The target is a carboxymuconolactone decarboxylase-like domain-containing protein from Agaricomycetes.

Target sequence: MSEQRPNERAHKELYDAGMVMRRKVMGDAYVDNQLKQGASDFMRPMQELATGAAWGTIWTRPGLELKQRSLIVIALLASQGKEAELKGHIRGAVNNGASEVEIRETLLHVASYCGAPSGMWSFRVADEAIRKLKEEGLLPA

Starting nanobody sequence: QVQLVESGGGLVQAGGSLRLSCAASGFTIENKNAAWYRQAPGKEREWVAAIAPSGDVTKYADSVKGRFTISRDNAKNTVYLQMNSLKPEDTAVYYCYVGASKKYWGQGTQVTVSA

Predicted complex (target, then binder):
């Protein structure tokens, strides 16, 4: 965090709250890897924005359960073709209590509204992620 | 040397409770999923419960939901399974599992529930 910009205490508070939420949803191993990949001076402001804004101000809001928020994000990422983020958020959804069935039904909505090629692509990405989660024991085989 | 060691199994009457422990050595469980499986005689191994690294996310098979509680104590490097309201159908060898880059299984602990 730079001490040179206005409202640094507020930015730090949002960042710290966001990091707690980010790790809760995505898991420490995933977050540590993302921070390592984004460690450059160039990447730092984007990492701070992602953590402080989305994780610190949106994910922390009442009104939706964390599972519901994860399923929404899965649909958005699938519709936009964001493979790395989709894989990560499928794990996050399972961390938040989503079942394989709930993820499947979410992606069927994506296929229905975004087209069969996007649907098929998102199913292949999710199938791989789910298989790994079953191998890890977080989902039944 | 990496090991998972289960304890706490035994014989109990229907309606009783048992608490299983799974102590890990040679690695830390803090950043890893952990799970319990069970295998009754003549049946396939069955997933029972799982817990995410944070400890806040737990998942259960329908047959045990509401009766079993999985937990973890990362400081003790241990995973637990509290089994309440036990039924004869819960009789099985219970296995601790940690799946990461490698798959680690405990040797199992017998749970026998008499009618």

All structures and changes in binding described here are computed predictions, and none has been checked by experiment.

## Design 1: Y97S

The first substitution is Y97S, in the binder's CDR3. The tyrosine hydrogen-bonds to the backbone of target E135 and lies against target E135, E136 and G137. The design comes out behind the starting sequence in the prediction, so the start remains the baseline, the best design so far. No reliable binding arrangement emerges, probably because serine's hydroxyl cannot reach as far as tyrosine's.

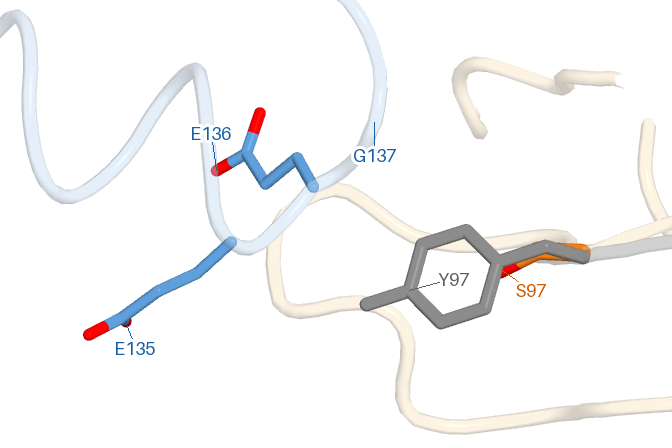
Y97S overlaid on the baseline pose, with the old side chain gray, the new one orange and target E135, E136 and G137 blue. Throughout, dashed lines are the polar contacts of just the one model drawn; the discussion ignores those that don't recur across predictions.

## Design 2: V57I, K59W, Y97W

Y97W is joined by V57I and K59W in CDR2. Binder V57 touches target N95, while binder K59 rests on target V94 and L138 and hydrogen-bonds to the backbone of target A98. In the prediction, the trio comes out behind. Its placement is uncertain. Two tryptophans may be too bulky, though their effects cannot be separated.

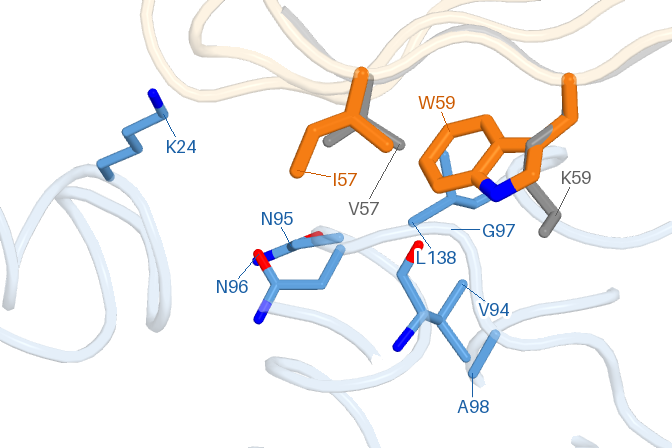
K59W and V57I overlaid on the baseline pose, near target V94, N95, A98 and L138.

## Design 3: A50I, A52F, Y97A

A50I and A52F enlarge two alanines, the first touching target L138 and the second only grazing it, while Y97A removes the ring beside target E135. This combination comes out behind in the prediction. With no dependable structure, crowding near target L138 and loss of the tyrosine are both plausible causes.

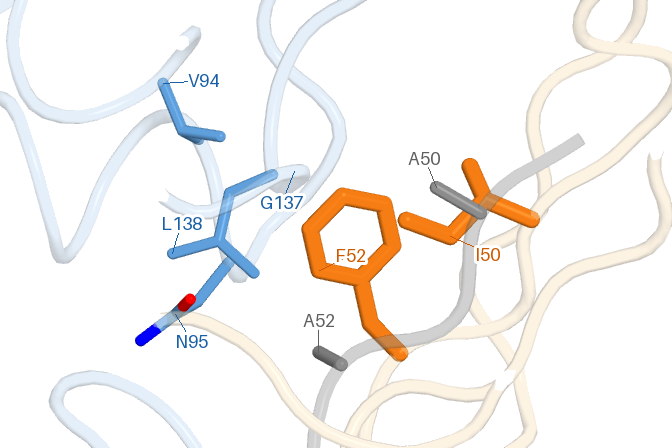
A52F and A50I with target V94, N95, G137 and L138.

## Design 4: Y97N

Y97N puts a small amide in place of the ring that spans target E135 to G137. The prediction has it coming out behind the baseline, with no settled position on the target. As with serine, a polar group seems insufficient without the ring's length and surface.

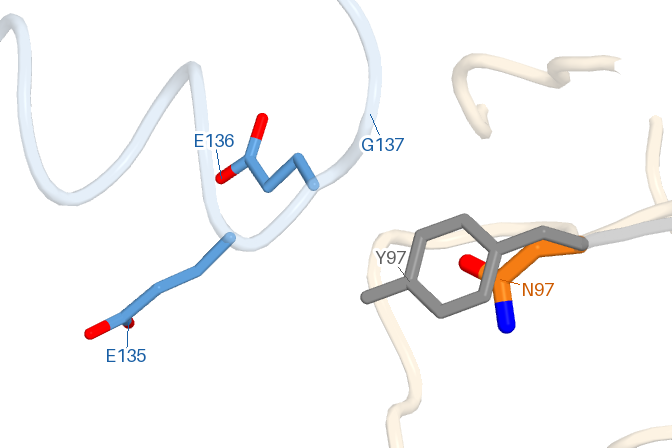
Y97N superimposed on the baseline pose, beside target E135, E136 and G137.

## Design 5: K59Y

K59Y replaces the lysine that lies across target V94 and L138 and bonds to the backbone of target A98. The design comes out behind in the prediction. Its contacts are unresolved, but a rigid ring may fit poorly where a slender, flexible chain lies.

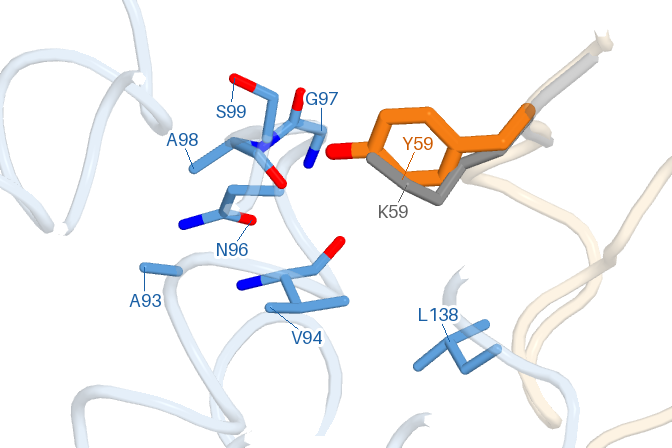
K59Y overlaid on the baseline pose, near target V94, A98 and L138.

## Design 6: Y97L, G99D, K103Y

Y97L, G99D and K103Y all alter CDR3. Binder Y97 bonds to target E135, binder K103 leans on that glutamate, and binder G99 skims it and target E136. Together they come out behind in the prediction, without a trustworthy complex. Leucine cannot make the tyrosine's hydrogen bond, and the glutamates may repel aspartate, but neither effect is isolated.

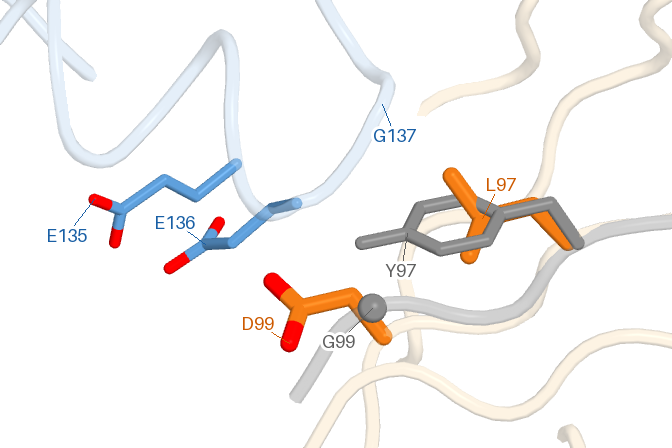
Y97L and G99D superimposed on the baseline pose, with target E135, E136 and G137.

## Design 7: A52P

A52P changes the CDR2 alanine that grazes target L138. Proline comes out behind in the prediction, leaving the starting sequence as the baseline. The binder cannot be placed with confidence. Proline restricts the backbone and lacks an amide hydrogen, so it may distort CDR2.

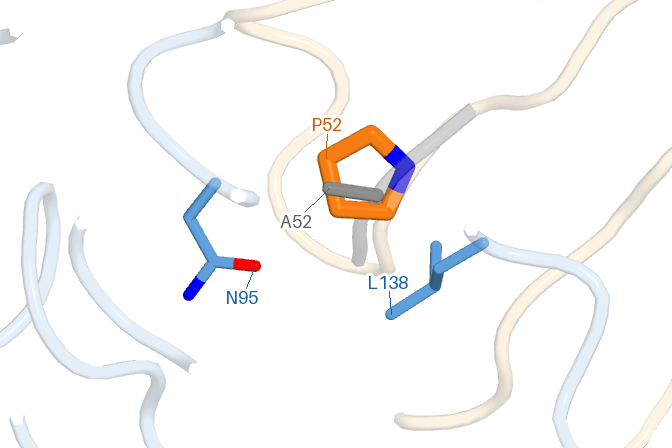
A52P beside target N95 and L138.

## Design 8: V57I

V57I, now alone, adds one carbon to the side chain touching target N95. It comes out ahead in the prediction and becomes the baseline. Isoleucine keeps that contact, while binder S54 gains a hydrogen bond to target D28, and binder D56 settles against the same aspartate and bonds to its backbone. The larger side chain may seat the loop better. The result also suggests that the tryptophans masked a useful substitution in design 2.

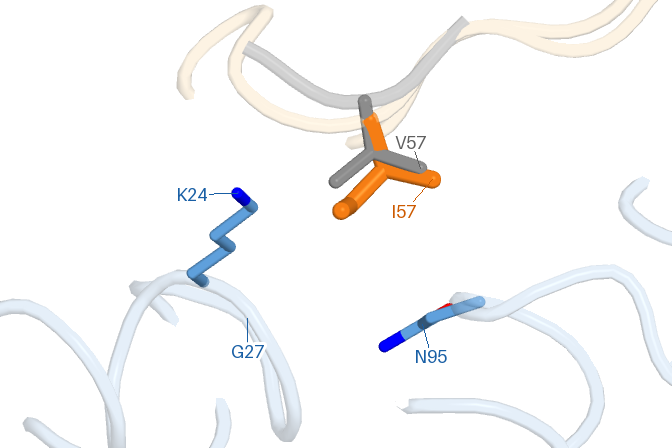
V57I near target K24, G27 and N95, with the previous binder overlaid on the new pose.

## Design 9: A35V, A52H, G99A

A35V, A52H and G99A enlarge one small residue in each CDR. In the baseline, binder A35 brushes target G137, binder A52 has no steady partner, and binder G99 skims target E135 and E136. The set comes out ahead in the prediction, and all three are carried forward.

The valine now rests on target G137, and the histidine hydrogen-bonds to target N95 while lying against target L138. The alanine's contact stays marginal. Binder P53 and K103 gain contacts with target A29 and E135, respectively, while binder N33, A50 and Y97 lose their respective packing against target E136, L138 and G137. The histidine and valine look the likeliest contributors, although neither is tested alone.

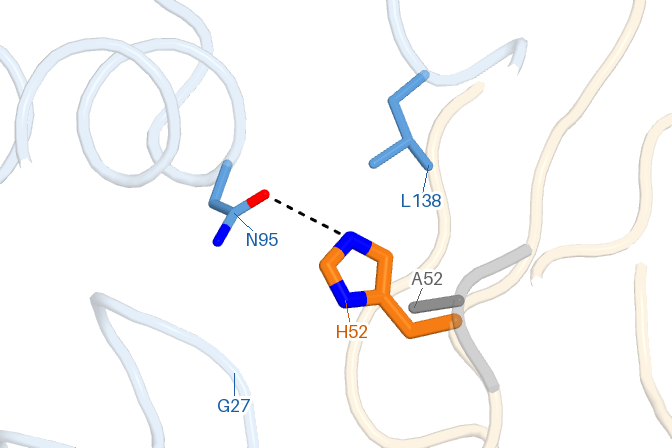
A52H with target G27, N95 and L138.

## Design 10: N33P, S54P, Y97W

N33P, S54P and Y97W replace an asparagine touching target L138, a serine bonded to target D28 and the tyrosine bonded to the backbone of target E135. In the prediction this design comes out far behind, and no clear binding arrangement remains. Removing two hydrogen-bonding hydroxyls while constraining two loops may disrupt several attachment points at once.

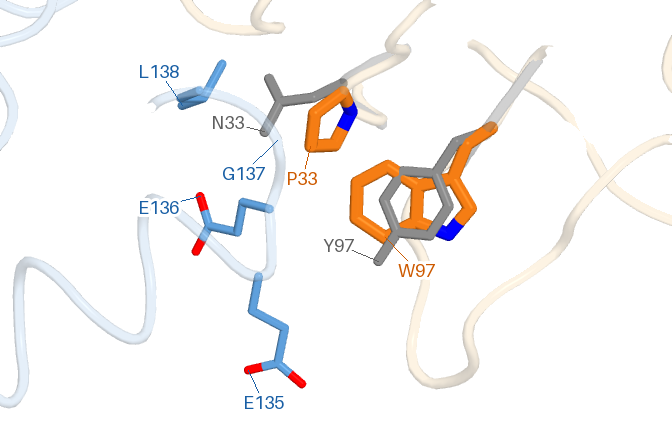
Y97W and N33P overlaid on the baseline pose, beside target E135 to L138.

## Design 11: K59M

K59M exchanges the lysine, now hydrogen-bonded to the backbone of target V94, for an uncharged chain of similar length. It comes out about level in the prediction and is not adopted. Methionine nestles against target V94 and L138, and binder P53 loses contact with target A29. Nonpolar packing appears to compensate for the missing bond.

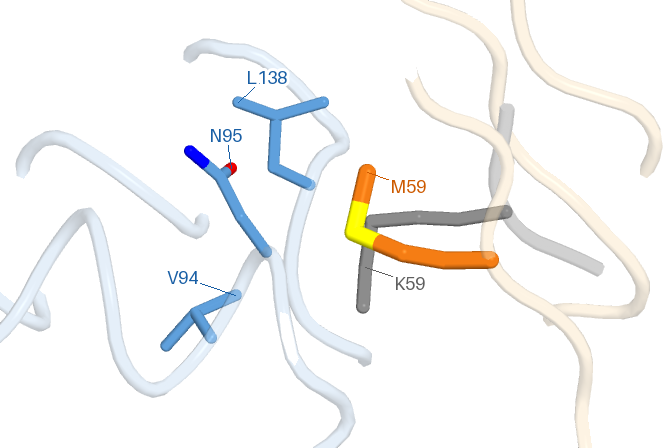
K59M beside target V94, N95 and L138.

## Design 12: A34G

A34G removes the methyl group from a CDR1 residue with no lasting target contact. Glycine comes out ahead in the prediction and joins the baseline. It has no steady partner either, but neighboring binder N33 gains a hydrogen bond to the backbone of target E136, while binder P53 parts from target A29. Added backbone freedom may let the asparagine align better.

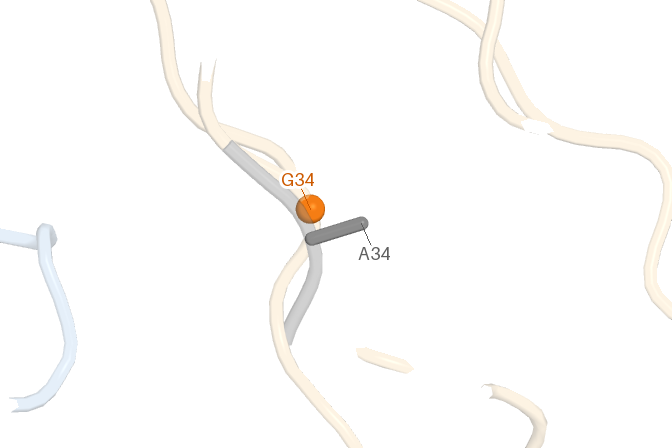
A34G, with no target residue close enough to be drawn.

## Design 13: K59M, A100G, S101D

K59M returns with A100G and S101D. The lysine now touches target V94 and L138 and bonds to the valine's backbone, whereas neither CDR3 residue has a steady target contact. The three come out ahead in the prediction and form the new baseline.

Methionine retains both nonpolar contacts. Binder G100 and D101 still lack steady partners, but binder A99 now presses against target E136. Since K59M alone is neutral on an earlier baseline, an adjustment of CDR3 is a plausible source of the gain, though the individual contributions are unknown.

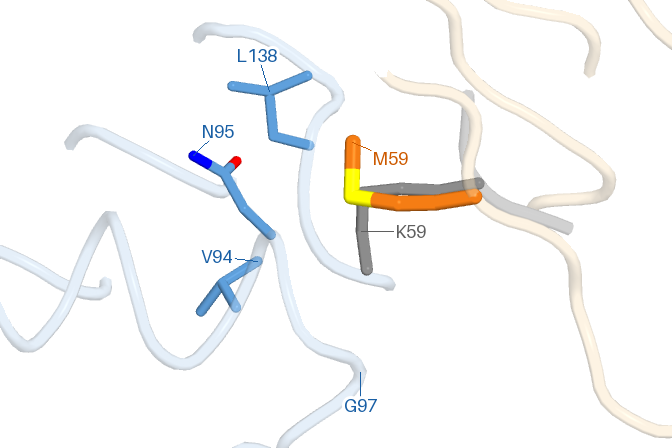
K59M with target V94, N95, G97 and L138.

## Design 14: V35I

V35I lengthens the side chain resting on target G137. The design comes out far behind in the prediction and is dropped. Isoleucine still touches the glycine, but binder S54 loses its hydrogen bond to target D28. Extra bulk against the target backbone may shift the binder, although the contacts do not fully explain so large a loss.

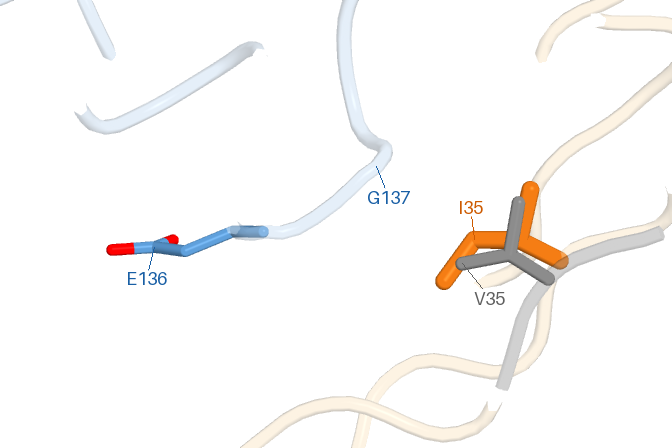
V35I beside target E136 and G137.

## Design 15: V35I, A50T, I57V

V35I, facing target G137, is combined with A50T and I57V. Binder A50 only brushes target G137 and L138, and binder I57 touches target N95. The prediction has this design coming out far behind, with no reliable placement. V35I could account for that by itself, and I57V reverses an earlier gain, so the threonine's effect remains unknown.

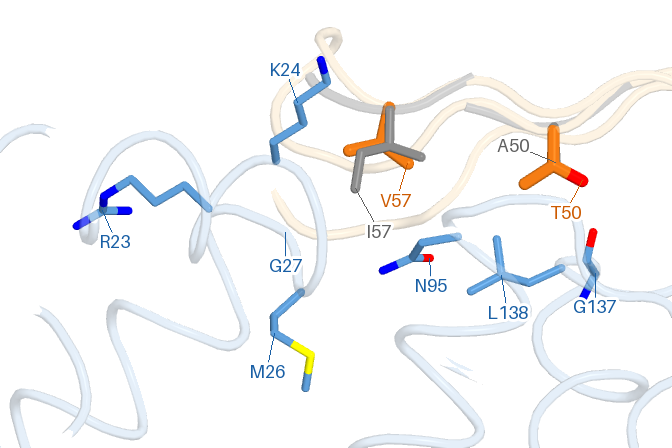
I57V and A50T overlaid on the baseline pose, near target K24, G27, N95, G137 and L138.

## What the predictions favor

Design 13 is the best overall and comes out far ahead of the start in the prediction, with a confidently modelled interface. It carries A34G, A35V, A52H, V57I, K59M, G99A, A100G and S101D.

Final sequence: QVQLVESGGGLVQAGGSLRLSCAASGFTIENKNGVWYRQAPGKEREWVAAIHPSGDITMYADSVKGRFTISRDNAKNTVYLQMNSLKPEDTAVYYCYVAGDKKYWGQGTQVTVSA

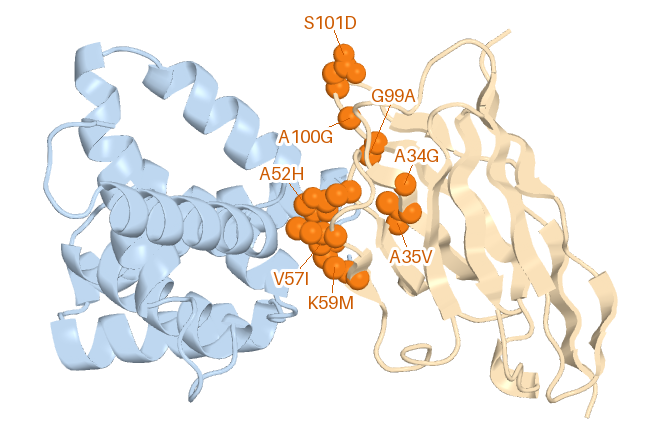
The whole final complex, with the target pale blue, the binder pale orange and side chains that differ from the start as orange spheres.

The predictions favor a binder that hydrogen-bonds to the backbone of target E135, E136 and G137, here through binder Y97, N33 and framework W47, respectively. The tryptophan also covers target L139 and P140, and binder K103 forms a salt bridge with target E135. Compact residues suit the nearby binder positions: valine at 35, alanine at 99 and, acting indirectly, glycine at 34.

In CDR2, the favored design offers histidine at 52 and isoleucine at 57 to target N95, and a flexible, unbranched chain at 59 to target V94 and L138. Binder S54 and D56 supply hydrogen bonds to target D28, although the two aspartates bring like charges close together.

On the binder, the predictions argue against short polar replacements for Y97, an aromatic ring at 59, proline at 52 and isoleucine at 35. Other replacements for Y97, aspartate at 99 and prolines at 33 and 54 are also suspect, but they appear only in combinations.